# A helical minibinder against a YtzH-like protein

The starting design was a 65-residue minibinder that laid its second and third helices against the YtzH-like protein from Virgibacillus.

Target sequence: MLTVNDQLTVLHDILTEQSEECCGDINEYKQIKRIIQTLMANESITDEELLSLLPEIYNYGIQGEQAQNLEEHVTTNKGNIETWTSHIIQSNLE

Starting binder sequence: SRVMKKAIKLAKKYDLNVLEDLMKLTNDLRKLKAKSSPKDAKIVRKFAKVIRKMIVEKNEIEEAQ

Computed backbone of the complex, before any changes:
């Protein structure tokens, strides 16, 4: 079973890679949703700012699964992705 | 390609049936990607996506047990 830090690492990698490619795929959005569901269910996140971002990241995954333009979904959310990945890194350093 | 051969060499250090080893491999691939040209980084990312899918699927199986 993955640790909390490992789950956050996988999540960070997915989001960072999507931003670099300006595109995602349906499997990645399912992976994002699964990771967020696990983190919320286990009450694993104690960093209050990161915790408040989990629902936003989950919604990004839901919208990604339904997106008609996968490139546009990522590029529209680049600012959000930078915010999310920045807080993930901050949480893992502590 | 040479970068694919490097990625495969990294993978050979690990037991791909062990979740902890898959996580170590993905960390090694992130480092390889950072040292690579943009073209080579795309190749590393494709390899890393396969490993990440294995990680998520294996973790789901372990959670179900």
């Amino acid at each position: 079973m993955l640790t909390v830090n490992d789950q956050l690492t996988v999540l960070h990698d997915i989001l960072t890679e999507q931003s670099e490619e300006c595109c995602g795929d349906i499997n990645e959005y399912k992976q994002i949703k699964r990771i967020i569901q696990t983190l919320m269910a286990n009450e694993s996140i104690t960093d209050e700012e990161l915790l408040s971002l989990l629902p936003e990241i989950y919604n990004y995954g839901i919208q990604g699964e339904q997106a008609q333009n996968l490139e546009e979904h990522v590029t529209t959310n680049k600012g959000n992705i930078e915010t999310w990945t920045s807080h993930i890194i901050q949480s893992n350093l502590e | 390609s040479r970068v694919m051969k490097k990625a495969i060499k990294l993978a050979k250090k690990y037991d791909l049936n062990v979740l902890e080893d898959l996580m170590k491999l993905t960390n090694d691939l992130r480092k390889l990607k950072a040292k690579s040209s943009p073209k080579d980084a795309k190749i590393v990312r494709k390899f890393a996506k396969v490993i990440r899918k294995m990680i998520v699927e294996k973790n789901e199986i372990e959670e179900a047990q």

All structures and binding outcomes here were computed predictions, and none was measured experimentally.

At one end, binder Leu19, Met23, Ile55 and Asn59 gathered around Leu2 in the target's N-terminal loop. Further along, binder Arg30, Lys33, Arg45, Lys49 and Arg52 faced an acidic patch formed by target Asp13, Glu17, Glu20, Glu21 and Glu28. Binder Glu60 and Glu63 paired with target Arg34. Each mutant was made from, and compared with, the best design so far, called the parent.

## The N-terminal loop and the acidic patch

Following Leu19Ser, the complex was predicted to be far less stable. Leucine, on the second helix, had rested against target Met1 and Leu2, and the mutant could not be placed reliably. Serine offers much less nonpolar surface, which probably mattered in this parent.

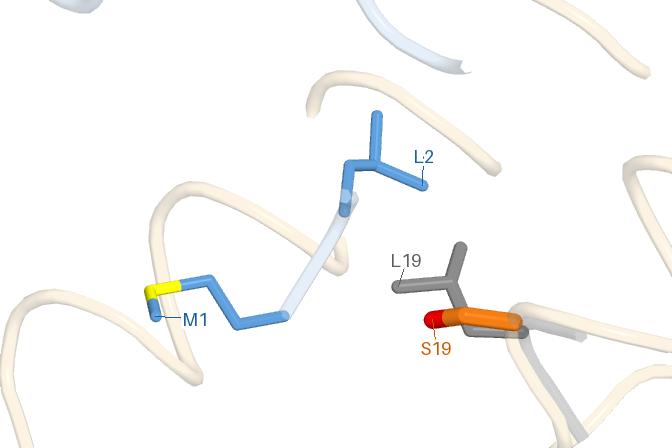
Leu19Ser beside target Met1 and Leu2, with the old side chain gray, the new one orange and target residues blue. These views use one predicted model apiece and draw its polar contacts as dashes; the text goes by what most predictions agree on, which may be fewer bonds.

With Arg30Glu, the modelled association seemed to deteriorate sharply. This second-helix arginine had formed a salt bridge with target Asp13, and no convincing binding mode remained. The charge reversal presumably turned attraction into repulsion.

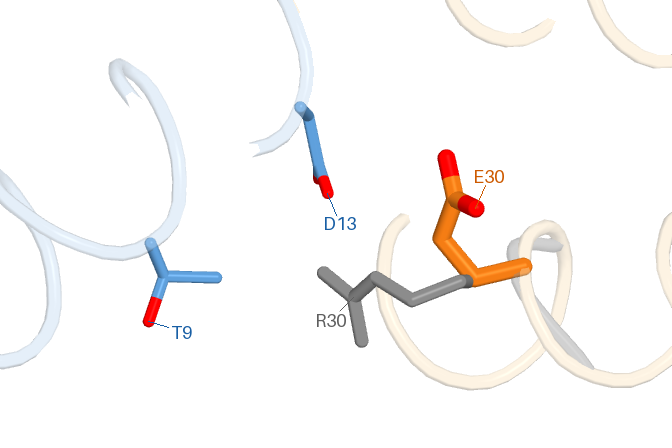
Arg30Glu, laid onto the parent's pose, with target Thr9 and Asp13.

For Ile55Gln, the predicted outcome was a large loss of affinity. Isoleucine, on the third helix, had leaned on target Leu2, whereas the mutant's placement was uncertain. A polar amide was likely a poor partner for that leucine.

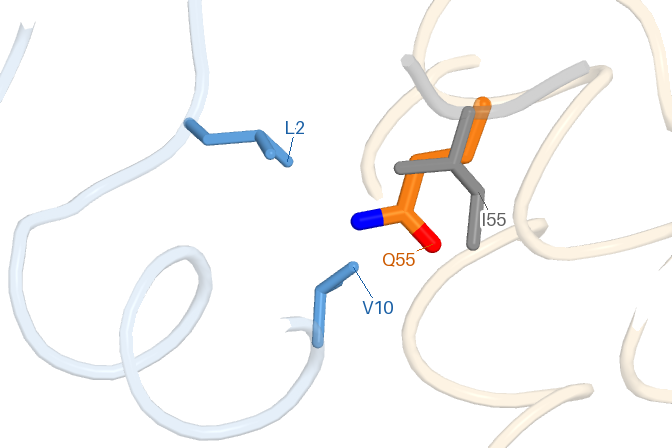
Ile55Gln, laid onto the parent's pose, with target Leu2 and Val10.

Following Arg52Gln, the computed complex was much less stable. From the third helix, arginine had lain across target Val10 and Ile14 while pairing with Glu17 and Glu28. Glutamine is shorter and neutral, which may be why the mutant found no well-defined position.

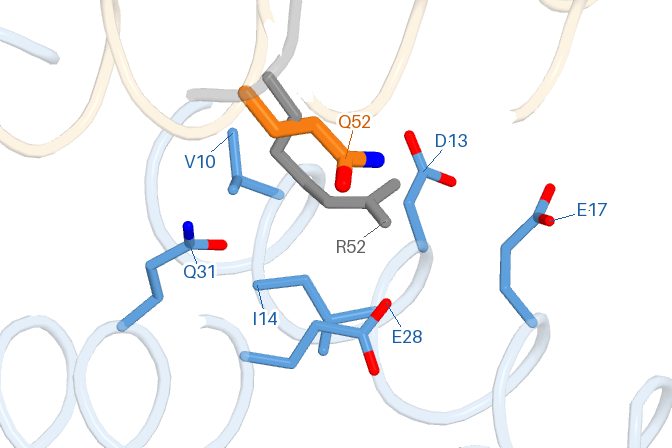
Arg52Gln among target Val10, Ile14, Glu17 and Glu28.

With Ile55Phe, the predicted association deteriorated severely. Isoleucine's fit against target Leu2 gave way to a complex too uncertain to interpret. Phenylalanine is also hydrophobic, so size and shape apparently counted here as well.

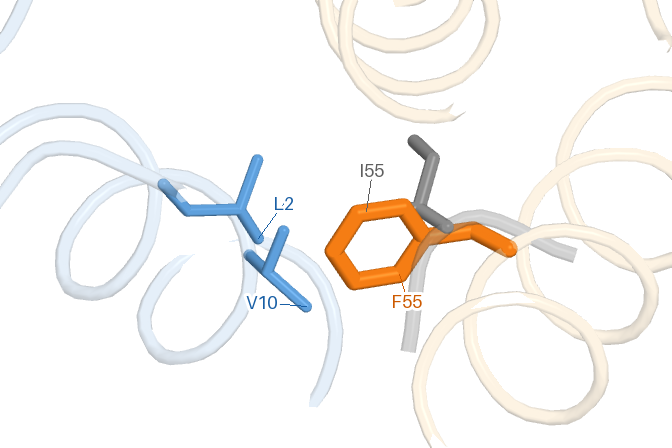
Ile55Phe beside target Leu2 and Val10.

Asn59Asp left predicted affinity about unchanged. Like asparagine, the aspartate on the third helix touched target Leu2 and hydrogen-bonded to its backbone. It added contact with target Met1 and a salt bridge to Arg34, perhaps offset by the cost of partly burying a charge. The starting design remained the parent.

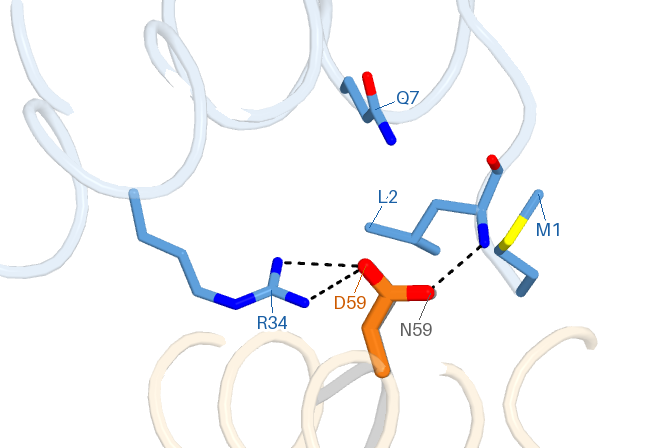
Asn59Asp with target Met1, Leu2, Gln7 and Arg34.

Following Met23Val, the complex was predicted to be less stable. Methionine had stretched from the second helix to target Leu2, Asp6, Thr9 and Val10, while valine reached only Asp6. New contacts elsewhere, binder Val56 with target Arg34 and binder Glu63 with target Thr38, apparently did not make up for the lost reach.

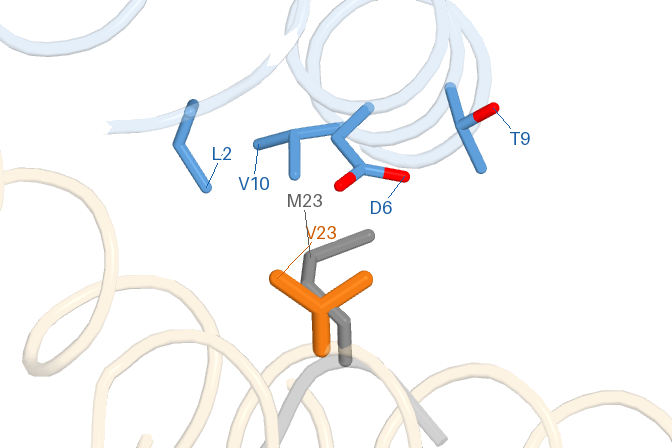
Met23Val facing target Leu2, Asp6, Thr9 and Val10.

With Thr26Arg, the modelled association seemed to improve, and this mutant became the parent. Threonine, on the second helix, had only grazed target Asp13, but arginine formed a salt bridge with it. Binder Arg30 gave up its own bridge to that aspartate, and binder Arg45 lost its bridge to target Glu20. Position 26 may simply have been the better place from which to reach Asp13.

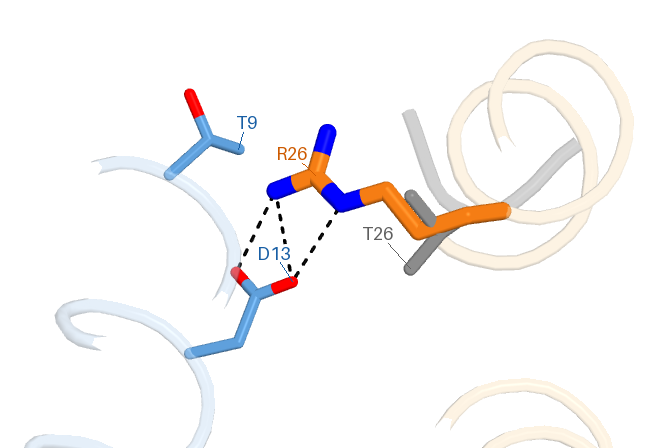
Thr26Arg beside target Thr9 and Asp13.

For Arg26Met, Lys33Glu, Ile55Met and Glu60Gln together, the prediction was a large loss of affinity. The substitutions removed the charges that had paired with target Asp13, Glu20 and Arg34, and reshaped the side chain against Leu2. No dependable pose emerged, and the loss could not be assigned to any one change.

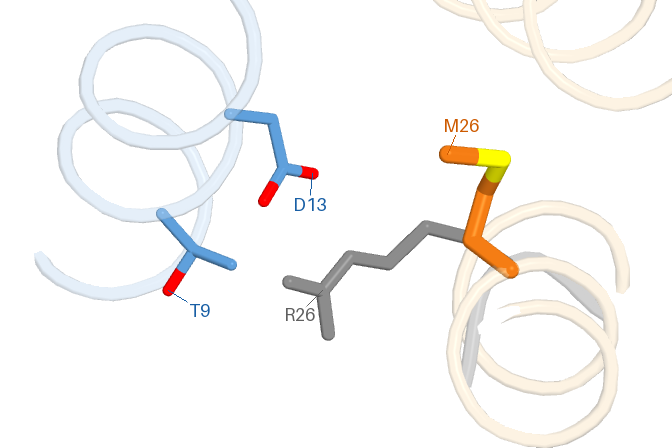
Arg26Met, with the mutant laid onto the parent's pose, near target Thr9 and Asp13.

## The binder's C-terminal end and the central contacts

Following Glu60Lys, the computed complex was less stable. Lysine still lay against target Arg34, but the glutamate's salt bridge was gone. This suggested that the charge at this third-helix position mattered beyond mere contact.

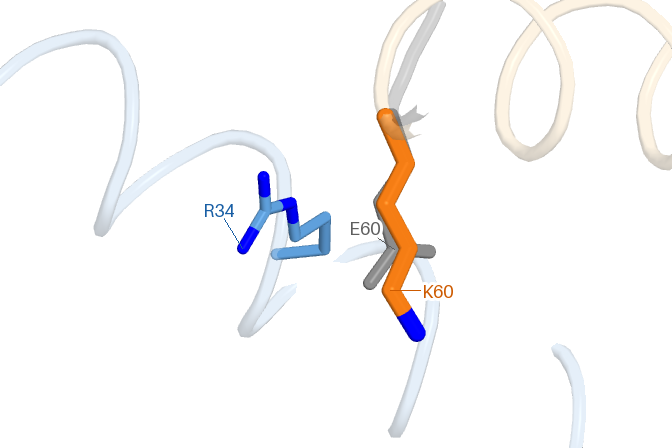
Glu60Lys beside target Arg34.

With Glu62Met, the predicted association seemed to weaken. Glutamate, near the end of the third helix, had hydrogen-bonded to the backbone of target Met1. Methionine only rested against that residue, and binder Asn59 lost touch with it. Nonpolar contact was apparently a poor exchange for the hydrogen bond.

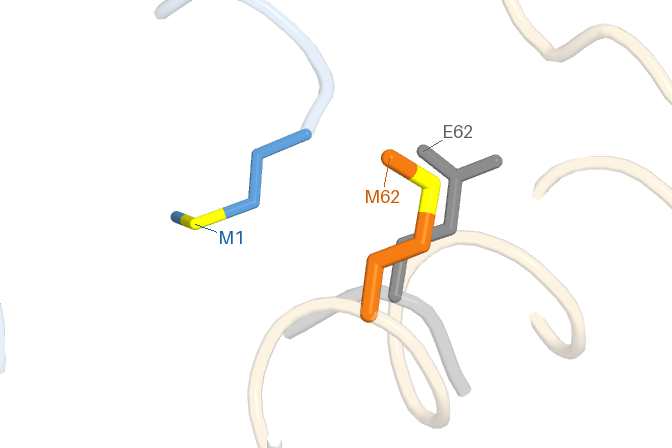
Glu62Met beside target Met1.

Met23Lys brought a steep fall in predicted affinity. In this parent methionine had covered target Leu2, Asp6 and Val10, and the mutant had no trustworthy placement. Although lysine could in principle pair with the aspartate, putting its charge beside leucine and valine was probably too costly.

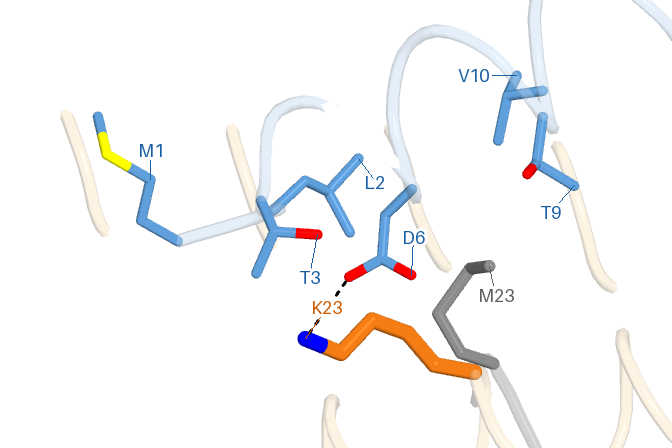
Met23Lys among target Leu2, Asp6, Thr9 and Val10.

Following Arg52Met, Lys53Met, Ile55Met and Glu63Pro, the complex was predicted to be far less stable, and its geometry was unresolved. Binder Arg52 had paired with target Glu17 and Glu28, Lys53 had skimmed target Asn27 and Gln31, Ile55 had met target Leu2, and Glu63 had engaged target Met1, Arg34 and Thr38. Lost salt bridges and a helix-disrupting proline were both plausible causes, but could not be separated.

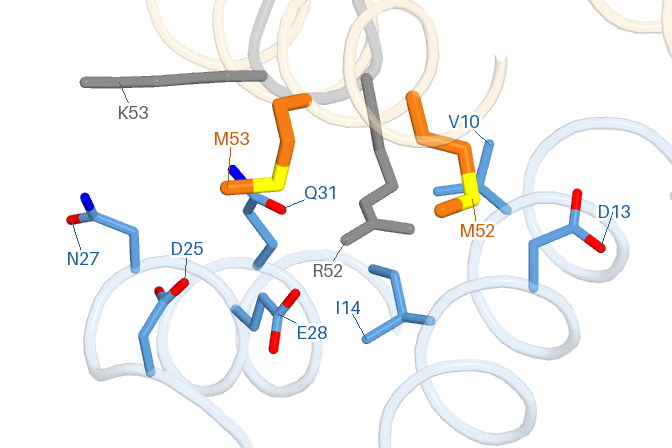
Arg52Met and Lys53Met with target Val10, Ile14, Asn27, Glu28 and Gln31.

With Leu19Ser, Arg30Gln, Lys53Glu and Glu63Met, the modelled association improved greatly, and all four were carried forward. Ser19 kept contact with target Leu2 but no longer packed against Met1. Gln30, replacing an arginine that now had no steady partner, brushed target Asp13, and Glu53 skimmed target Asn27 and Gln31 as lysine had. Met63 stayed against target Met1 and Thr38, without the glutamate's bridge to Arg34 or hydrogen bond to Thr38.

Elsewhere, binder Met23 reached target Thr9 and binder Val56 reached target Ile35, while binder Asn59 left target Met1. These contacts did not readily explain so large a gain, and no single substitution could take the credit. Leu19Ser had been very damaging alone in the starting design, so its effect apparently depended on the surrounding sequence.

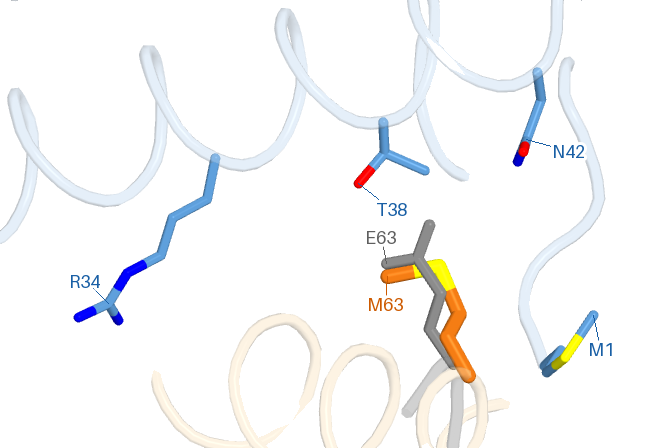
Glu63Met with target Met1, Arg34, Thr38 and Asn42.

## The target helix around Gln31 and Arg34

For Val56Ile, the predicted outcome was a gain of affinity, and the mutant became the parent. Valine, on the third helix, had sat against target Gln31, Arg34 and Ile35. Isoleucine kept those neighbours and also reached target Val10, probably filling the space more completely. Binder Glu53 now hydrogen-bonded to target Gln31 and paired with Arg34, while binder Glu60 lost its packing against that arginine but kept the salt bridge.

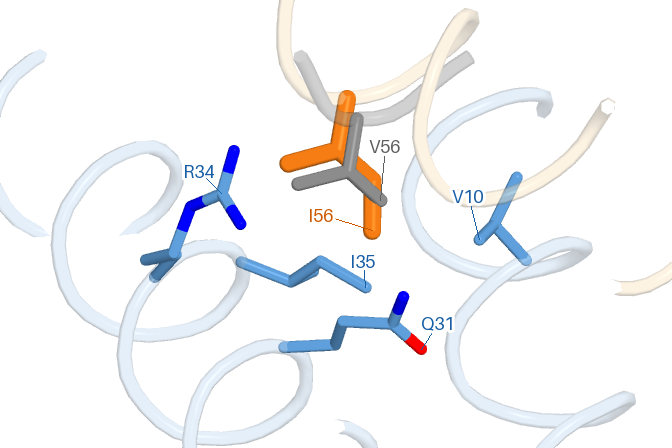
Val56Ile among target Val10, Gln31, Arg34 and Ile35.

Following Glu57Leu, the computed complex was much less stable. Both side chains, on the third helix, made only glancing contact with target Arg34. Binder Ser19 lost its packing against target Leu2, while binder Lys33, Glu60 and Met63 gained contacts with target Glu17, Arg34 and Asn42, respectively. The contacts did not explain the loss, though removing a negative charge near the arginine may have contributed.

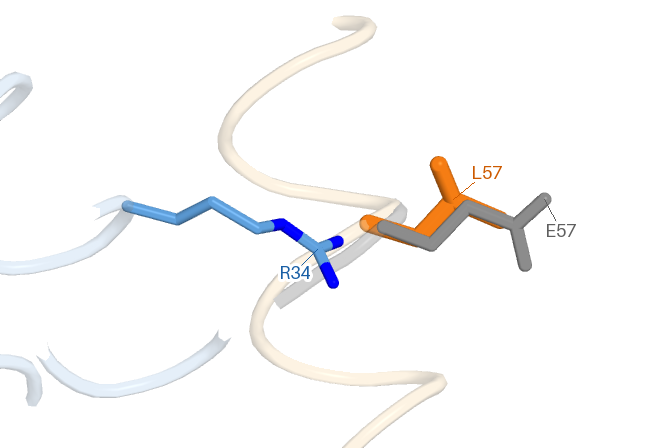
Glu57Leu near target Arg34.

With Glu53Lys, Ile55Val, Glu62Tyr and Met63Phe, the predicted association deteriorated sharply, and the binder shifted on the target. Lys53 lost the glutamate's links to target Gln31 and Arg34, and Tyr62 no longer held target Met1. Val55 still touched target Leu2, and Phe63 now lay there too, away from target Met1 and Thr38. Binder Lys33 and Arg45 gained bridges to target Glu20, while binder Lys49 lost its bridge to target Glu28. The lost polar anchors may have mattered, but no substitution was tested alone.

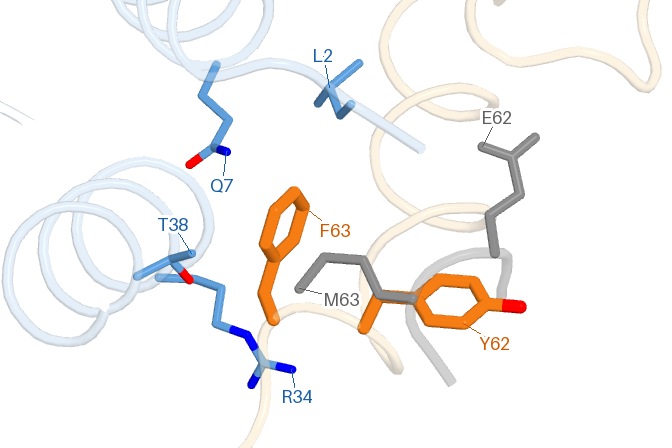
Met63Phe and Glu62Tyr, with the parent laid onto the new pose, near target Leu2, Gln7, Arg34 and Thr38.

## The interface as a whole

The best design overall carried Leu19Ser, Thr26Arg, Arg30Gln, Lys53Glu, Val56Ile and Glu63Met. It was predicted to bind far better than the starting design, with a confidently modelled interface.

Final binder sequence: SRVMKKAIKLAKKYDLNVSEDLMKLRNDLQKLKAKSSPKDAKIVRKFAKVIREMIIEKNEIEMAQ

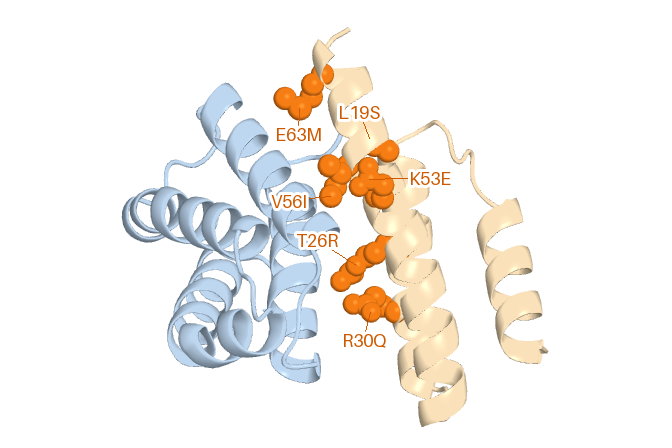
The whole final complex, with the target pale blue, the binder pale orange and the side chains that differ from the start as orange spheres.

The predictions favored a closely fitted nonpolar centre on the binder: a long methionine at 23 over target Leu2 and Val10, isoleucine at 55 against Leu2, and isoleucine at 56 reaching Val10 and Ile35. At the target's N-terminus, they favored side chains that could hydrogen-bond to the backbone, with asparagine or aspartate at binder position 59 and glutamate at 62. Binder Ser19, Gln30, Glu53 and Met63 were supported only as a group.

Around that centre they favored complementary charge, with binder Arg26 on target Asp13, binder Arg45, Lys49 and Arg52 across target Glu17, Glu21 and Glu28, and binder glutamates at 53, 57 and 60 near target Arg34. They disfavored a short or charged residue at binder position 23, a polar or aromatic one at 55, a neutral replacement for Arg52, leucine at 57, and like charges facing target Asp13 or Arg34.